The target is Peptidase C39-like domain-containing protein from Micromonospora.

Target sequence: MTQFQALAGYVGQLQQKNNWCWNATTVSVAHHYNKMTDWTQCTLATAVLNDKYSGWFAQNPGQPKFDCCGPNGGPWNCNEGWWPDEGPLQKVGHKADGPRLGVLPKQEIAQEVTGNRPILVNIAWAGGGGHIVNIFGYHHLADGTVTDVWVHDPWDGMYIIPYEELRDKYKTNGTWTASMKSRP

Starting nanobody sequence: QVQLQQSGGGLVQAGGSLRLSCAASGRTFSIRFMGWFRQAPGKEREFVGGIFQRSGSATYADSVRGRFTISRDDAKATVYLQMNSLKPEDTAVYYCATPPDLLGIYYVEYYDIWGQGTQVTVSS

This is the structural model for those sequences.
């Protein structure tokens, strides 16, 4: 008999801009750990992009900073794609210690979910580019073996797929290439 | 209520192509995913692929990956199954269907609204 474990009350946000999969996944983690968080997608984008370009602003002191919550998204285009590091998760204070990981084995997924911790998953597309989804639950056999994962995809919402679909053929052309663990 | 009307299909030689259509009517805004299934004689109905309504992204069964493409025309509320490089093993009745939500999109039992079916026959 298949049973499940899932993060109680997890709400996966849809991304508010086409290239904000990193943003929606990160803010959803922040909200999971603190339902009263002030983080929104536009405030996270503002913070992270101003950090990312701080060297440029230092060399161009007359230029305005990012203000992604401002009218029309502020003076700069905030719709920047793919975030290559743990920066956004660090910015909200929920990145677990340790290196960026590869594909997680089934037992580690169970450990994170039962520990009340979402996992961020990088997908690489066969044609180039990437995507980020969160794992927030799983189904398992009576012996504890994970069969399916509960996925928050910022494009479509929350749904359930076989572990091997996420690992090897996510939406046909996606491969799971990296993971980030979160912490409270 | 949602109604699904299928069209296309027929007889084609191996290596050929066909395009199936699935036109939705009624409360089409409630459709979140459109799945395609097929049933060969004496076999159970199997998942072929499907398309997420919100993003337009699609997923495919291994047996058709690289040969079949699912697309949509939102103005016509129609989903298409483009079948290329057809093989005799693709011979089946093809169905479009929509589930009530996204929690079981790979499982035929989860789908509650079905098209009428379209025969595809691939000769060698």
């Amino acid at each position: 008999m298949t049973q499940f474990q899932a993060l109680a009350g997890y709400v996966g946000q849809l991304q508010q801009k086409n290239n904000w999969c990193w943003n929606a996944t990160t803010v959803s983690v922040a909200h999971h750990y603190n339902k009263m968080t002030d983080w929104t997608q536009c405030t996270l984008a503002t913070a992270v992009l101003n950090d990312k370009y701080s060297g440029w602003f230092a060399q161009n002191p007359g230029q305005p900073k990012f203000d992604c919550c401002g009218p029309n998204g502020g003076p700069w285009n905030c719709n920047e794609g793919w975030w290559p590091d743990e920066g956004p998760l660090q910015k909200v204070g929920h990145k677990a210690d340790g290196p960026r990981l590869g594909v997680l084995p089934k037992q580690e997924i169970a450990q994170e979910v039962t520990g009340n911790r979402p996992i961020l998953v990088n997908i690489a597309w066969a044609g180039g580019g990437g995507h980020i989804v969160n794992i927030f639950g799983y189904h398992h056999l009576a012996d504890g073996t994970v069969t399916d994962v509960w996925v928050h995809d910022p494009w479509d919402g929350m749904y359930i797929i076989p572990y091997e679909e996420l690992r090897d053929k996510y939406k046909t052309n996606g491969t799971w290439t990296a993971s980030m663990k979160s912490r409270p | 209520q949602v109604q699904l009307q299928q069209s296309g299909g027929g007889l084609v030689q191996a290596g050929g192509s066909l395009r199936l259509s699935c036109a939705a009517s009624g409360r089409t805004f409630s459709i979140r995913f459109m799945g395609w299934f097929r049933q060969a004689p004496g076999k159970e109905r199997e998942f072929v692929g499907g398309i997420f309504q919100r993003s337009g992204s699609a997923t495919y069964a291994d047996s058709v990956r690289g040969r079949f493409t699912i697309s949509r025309d939102d103005a016509k509320a129609t989903v298409y199954l483009q079948m290329n490089s057809l093989k005799p093993e693709d011979t089946a009745v093809y169905y479009c269907a929509t589930p009530p939500d996204l929690l079981g999109i790979y499982y035929v039992e989860y789908y509650d609204i079905w098209g009428q079916g379209t025969q595809v026959t691939v000769s060698s």

The structures and binding outcomes here are all predictions, with no experimental measurement behind them.

## Position 29

How does Phe29→Ser, at a binder CDR1 residue with no lasting target contact, affect the favourability of binding?

It is predicted to go up, and this variant becomes the working design. Serine makes no lasting contact either, so the interface does not explain the gain.

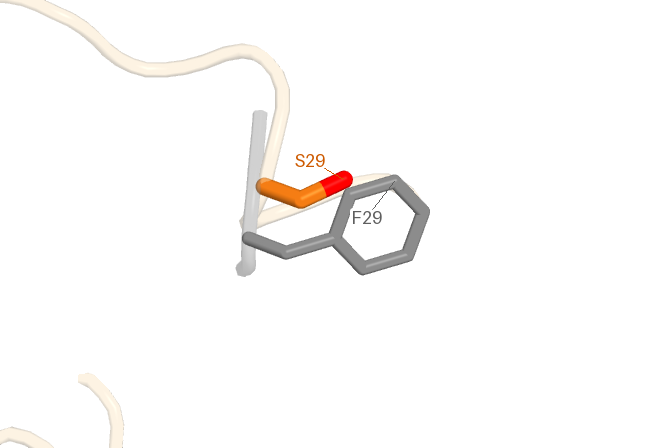
Phe29→Ser, with the old side chain gray and the new one orange; target residues, blue in other close-ups, are too distant to appear. Here and below, any dashes link polar atoms that lie close in one sampled model; some don't hold up in repeat predictions, and the text doesn't count them.

## Position 55

The binder's Ser55, in CDR2, rests against target Trp155 and hydrogen-bonds to Asp156 through both backbone and side chain. What does Ser55→Trp do to binding?

It greatly impairs predicted binding. No reliable pose emerges, probably because the indole loses the hydroxyl's hydrogen bond and needs much more room.

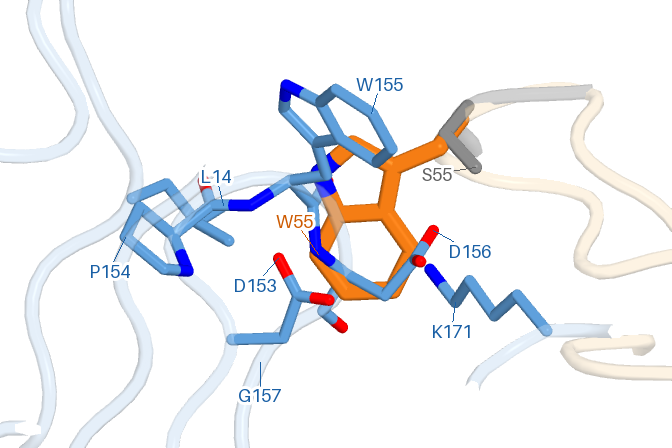
Ser55→Trp laid onto the earlier pose, near target Trp155, Asp156 and Lys171.

## Position 57

In CDR2, binder Ser57 touches target Trp155 and Lys171 and hydrogen-bonds to the lysine. Is Ser57→Asp one to keep, cut or shrug at?

Cut it; computed binding is far worse. The variant finds no convincing placement, although an acid might seem a natural partner for lysine. The nearby target Asp156 may repel it.

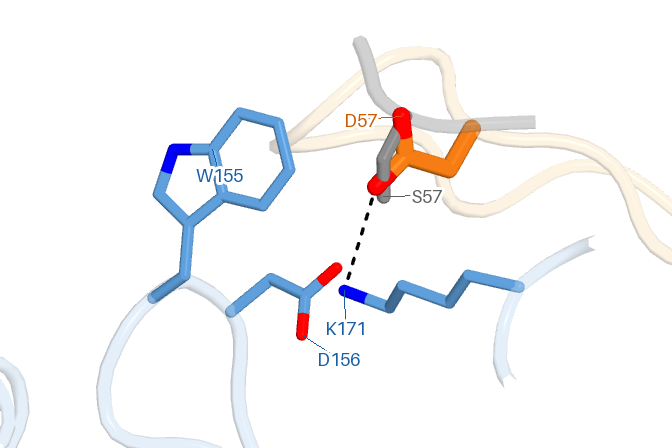
Ser57→Asp beside target Trp155, Asp156 and Lys171.

## Position 57, arginine

Would you expect Ser57→Arg, replacing the same binder serine beside target Trp155 and Lys171, to destabilise the complex?

Yes, the complex is predicted to be less stable. Arginine touches both residues and reaches target Trp125, but the hydrogen bond to Lys171 is gone. Extra packing apparently does not repay losing that bond and setting a positive charge beside the lysine.

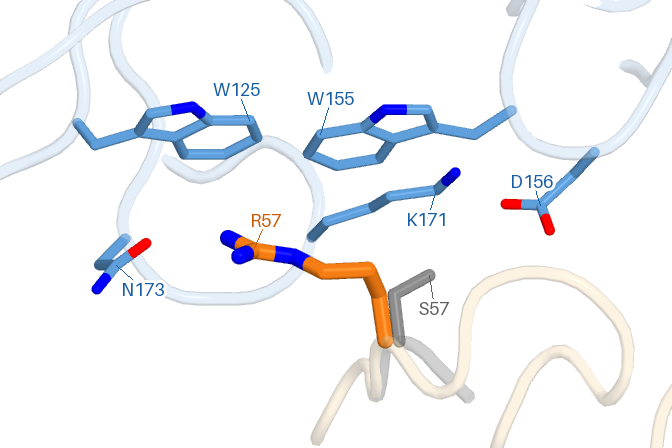
Ser57→Arg among target Trp125, Trp155 and Lys171.

## Position 57, glutamate

How does Ser57→Glu, which removes the binder hydroxyl beside target Lys171, change binding?

It sharply erodes predicted binding, leaving no trustworthy pose. Since both acids and arginine lose to serine, the site seems to suit a small, neutral hydrogen-bonding group. Ser57 stays.

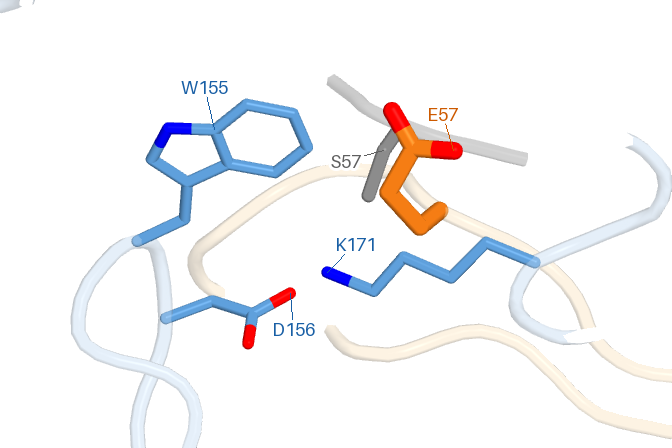
Ser57→Glu beside target Trp155, Asp156 and Lys171.

## Position 106

The binder's Tyr106, in CDR3, lies against target Ile161, Pro162 and Glu165 and hydrogen-bonds to the glutamate. What is the verdict on Tyr106→Arg?

It is predicted to be beneficial, and joins Ser29 in the working design. Arginine trades the ring's packing for a salt bridge with Glu165, the likely source of the gain. Elsewhere, binder Thr59 also bonds to Glu165, while some contacts with target Trp155 and Thr172 lapse and binder Arg65 approaches the like-charged target Lys169.

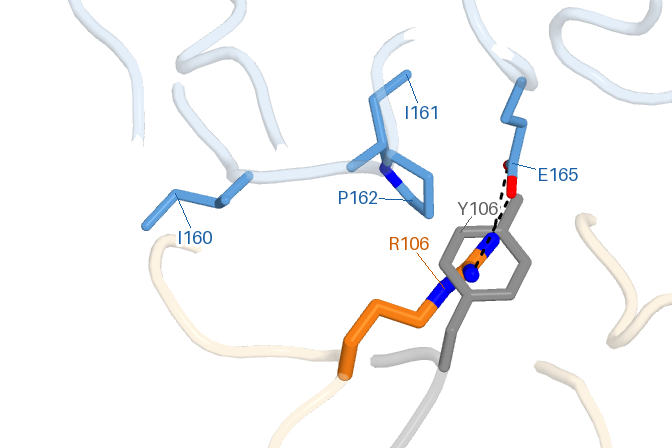
Tyr106→Arg with target Ile161, Pro162 and Glu165.

## Position 107

Binder Tyr107, in CDR3, only grazes target His139, Asp148 and Ile160. What happens to the favourability of binding with Tyr107→Asp?

It drops steeply in the model. Aspartate holds no steady contact, perhaps because Asp148 repels it. The loss spreads along the binder's loop: Leu103 gives up its backbone hydrogen bond with target Ile160, and Ile105 leaves target Tyr159.

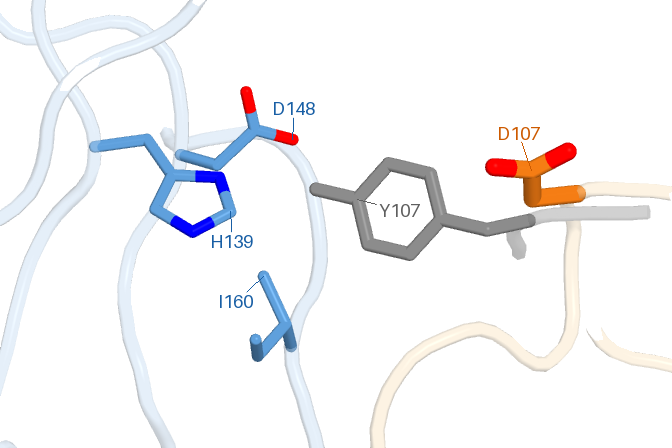
Tyr107→Asp near target His139, Asp148 and Ile160.

## Position 107, proline

And what does Tyr107→Pro do, at that same light contact with target His139, Asp148 and Ile160?

It badly impairs predicted binding, and the binder cannot be placed with confidence. Proline restricts the backbone and, like aspartate, lacks the aromatic ring. Tyrosine may support the shape of CDR3 more than its sparse contacts suggest.

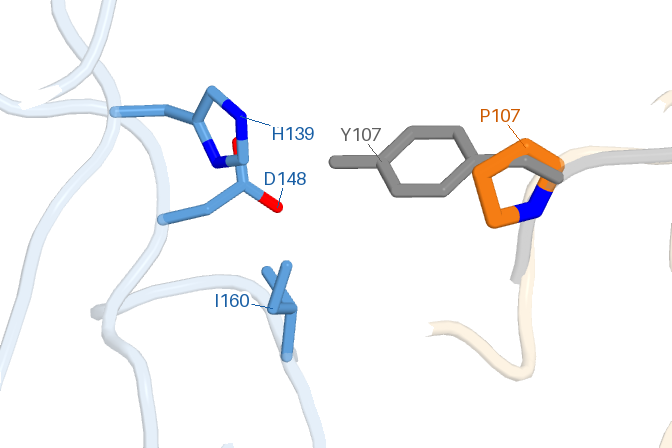
Tyr107→Pro laid onto the earlier pose, near target His139, Asp148 and Ile160.

## Position 52

The binder's Phe52, in CDR2, nestles against target Asp156, Tyr159 and Lys171. What is the call on Phe52→Tyr: keep, cut or indifferent?

Cut; modelled binding worsens greatly, with no dependable pose. Tyrosine adds only a hydroxyl, which suggests that the site has little room or tolerance for a polar group at the ring's tip.

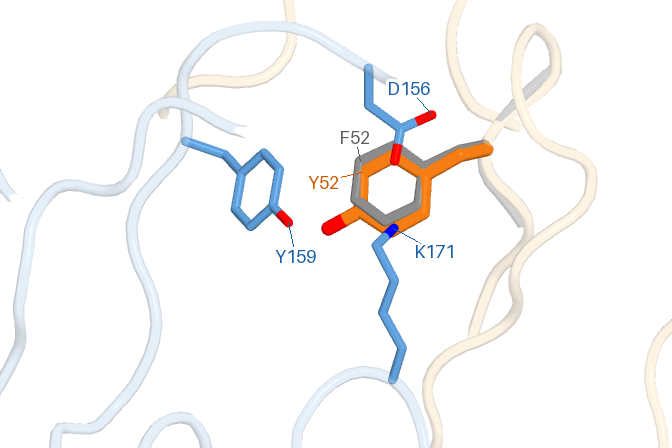
Phe52→Tyr against target Asp156, Tyr159 and Lys171.

## Position 103

Binder Leu103, in CDR3, contacts target Trp150, Tyr159 and Ile160, and its backbone hydrogen-bonds to that of Ile160. Would Leu103→Val destabilise the complex?

Yes, the predicted destabilisation is large. Valine merely brushes target Met158, Tyr159 and Ile160, and the backbone bond disappears. Its branch sits close to the main chain and may keep the loop from settling against the target strand.

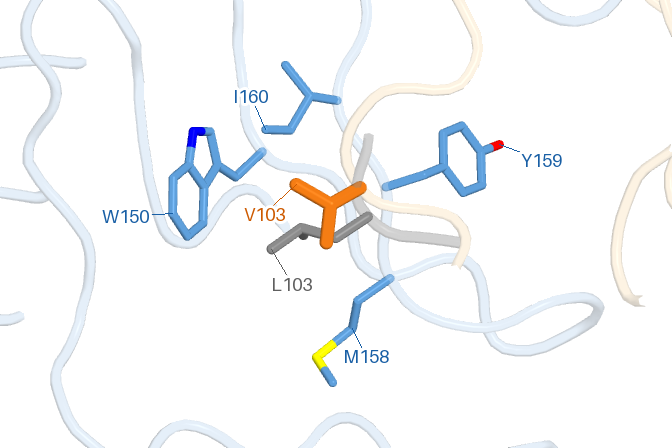
Leu103→Val beside target Trp150, Met158, Tyr159 and Ile160.

## Position 105

In CDR3, binder Ile105 leans on target Tyr159. How does Ile105→Trp change binding?

It strongly boosts predicted binding, and enters the working design alongside Ser29 and Arg106. Tryptophan spans target Tyr159 and Ile161, probably covering this hydrophobic face more fully. Binder Thr59 and Tyr60 also gain hydrogen bonds to target Thr172, with Thr59 releasing target Glu165, and binder Arg65 moves off target Lys169. These shifts may contribute.

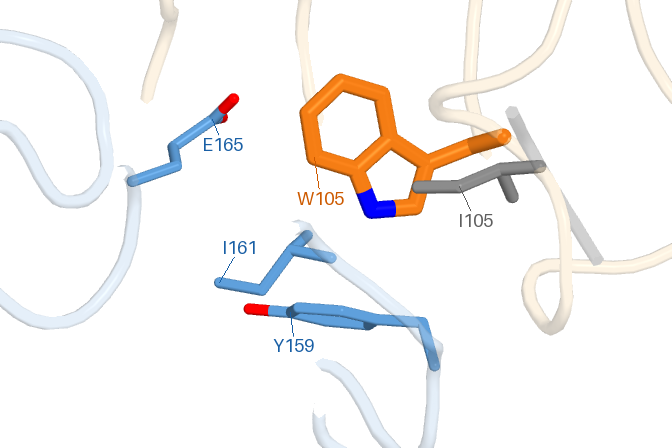
Ile105→Trp with target Tyr159, Ile161 and Glu165.

## Position 52, methionine

What is the verdict on Phe52→Met, which replaces the binder ring lying against target Asp156, Tyr159 and Lys171?

It is predicted to be highly detrimental, and no clear binding arrangement appears. Methionine is hydrophobic but flexible, so the flat, rigid shape of phenylalanine probably matters too.

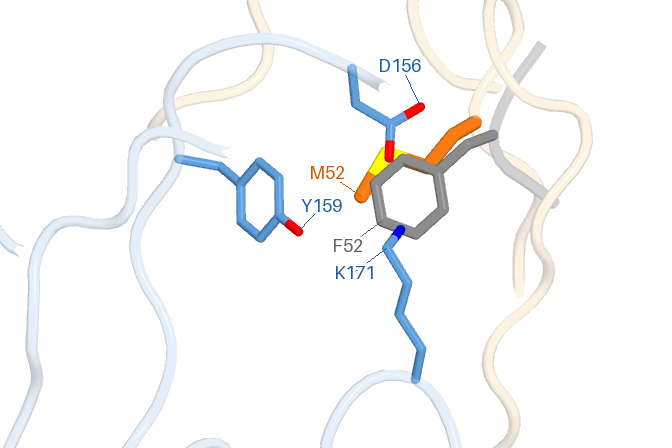
Phe52→Met against target Asp156, Tyr159 and Lys171.

## Position 106, leucine

Binder Arg106 touches target Glu165 and forms a salt bridge with it. What does Arg106→Leu mean for binding?

It severely impairs computed binding. Leucine contacts target Pro162 and Glu165 but cannot pair with the charge, and binder Tyr107 loses touch with target Ile160. With both tyrosine and leucine trailing arginine, charge pairing appears to be worth more here than packing.

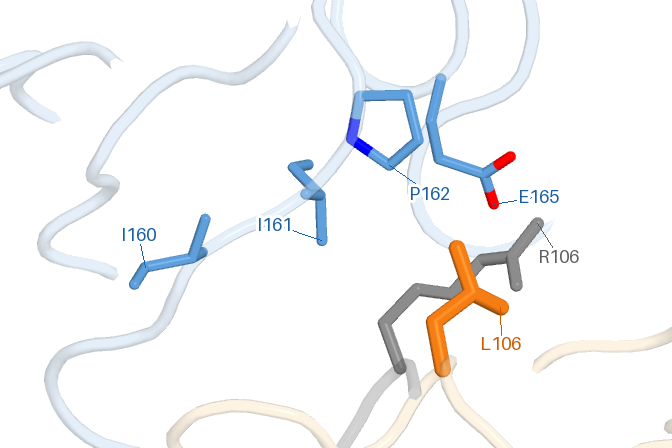
Arg106→Leu with target Ile161, Pro162 and Glu165.

## Position 54

The binder's Arg54, in CDR2, lies against target Leu14 and hydrogen-bonds to the backbone of target Trp155. Should Arg54→Glu be kept, cut or met with indifference?

Cut it; predicted binding is much worse, and the pose is uncertain. Glutamate is shorter and cannot donate a hydrogen bond to a backbone carbonyl. Its charge may also be unwelcome near target Asp156.

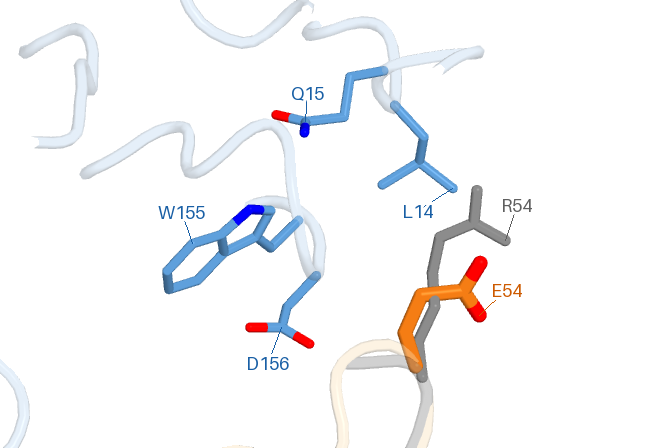
Arg54→Glu laid onto the earlier pose, near target Leu14, Trp155 and Asp156.

## Position 103, alanine

Binder Leu103 now touches target Tyr159 and Ile160, still bonded backbone to backbone with the latter. Would you expect Leu103→Ala to destabilise the complex?

No, predicted stability stays about the same, and the working design retains leucine. Alanine sheds the packing but preserves the backbone bond, which valine loses. That bond thus seems to matter more than side-chain bulk, though the valine variant also lacks binder Trp105.

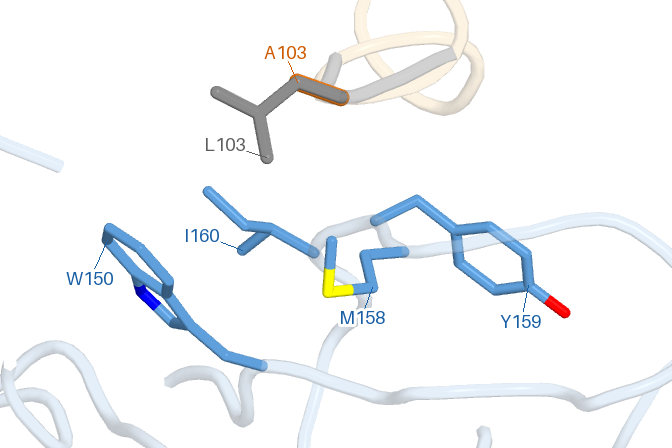
Leu103→Ala beside target Trp150, Met158, Tyr159 and Ile160.

## Position 52, aspartate

How is the favourability of binding affected by Phe52→Asp, where the binder meets target Asp156, Tyr159 and Lys171?

It is predicted to fall sharply, with no credible pose. Aspartate removes the ring and would put an acid near Asp156. As with tyrosine and methionine, the likely lesson is that this site suits a plain, nonpolar aromatic ring.

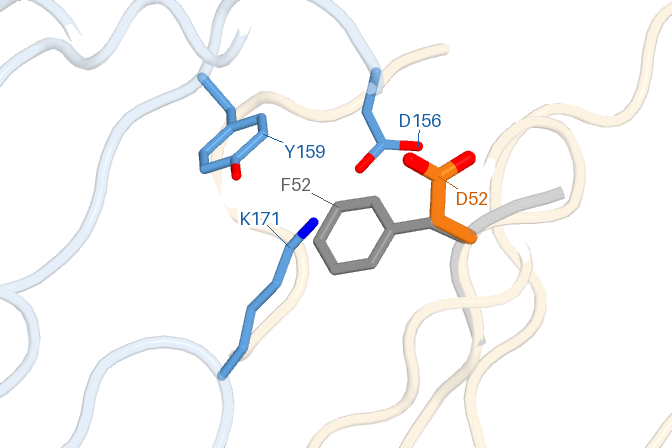
Phe52→Asp laid onto the earlier pose, near target Asp156, Tyr159 and Lys171.

## The resulting design

Which design comes out best?

It carries Phe29→Ser/Ile105→Trp/Tyr106→Arg, has a confidently modelled interface, and is predicted to bind far better than the starting nanobody.

Final sequence: QVQLQQSGGGLVQAGGSLRLSCAASGRTSSIRFMGWFRQAPGKEREFVGGIFQRSGSATYADSVRGRFTISRDDAKATVYLQMNSLKPEDTAVYYCATPPDLLGWRYVEYYDIWGQGTQVTVSS

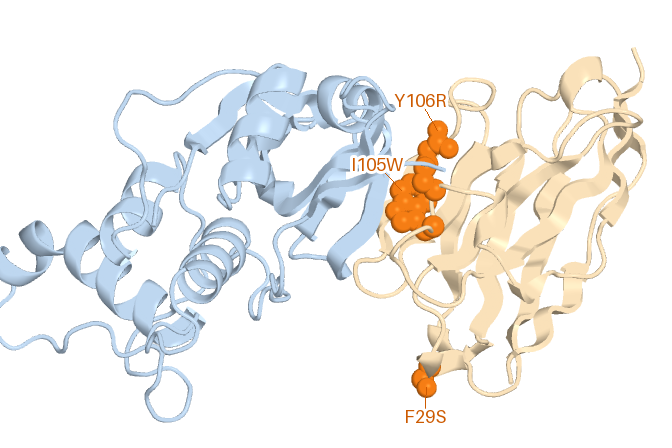
The final complex, with the target pale blue, the binder pale orange and the substituted side chains as orange spheres.

## What the target wants

What do the predictions favor in a binder?

In CDR3, they favor a broad aromatic side chain at 105 over target Tyr159 and Ile161, and arginine at 106 to pair with target Glu165. Binder position 103 takes leucine or alanine, both of which keep the backbone bond to target Ile160. Tyrosine is preferred at binder position 107, where in the final design it touches target Ile160 and hydrogen-bonds to Asp148.

In CDR2, they favor keeping Phe52 against target Asp156, Tyr159 and Lys171, and Arg54 bonded to the backbone of target Trp155. Small, neutral serines at 55 and 57 supply hydrogen bonds to target Asp156 and Lys171. Binder Thr59, Tyr60, Asp62, Arg65 and Leu102 also contact the target but are untested, while Ser29 helps for no evident reason.

They argue against acids at binder positions 52, 54, 57 and 107, even near a target lysine. Also disfavored are tyrosine or methionine at 52, tryptophan at 55, arginine at 57, valine at 103, leucine at 106 and proline at 107.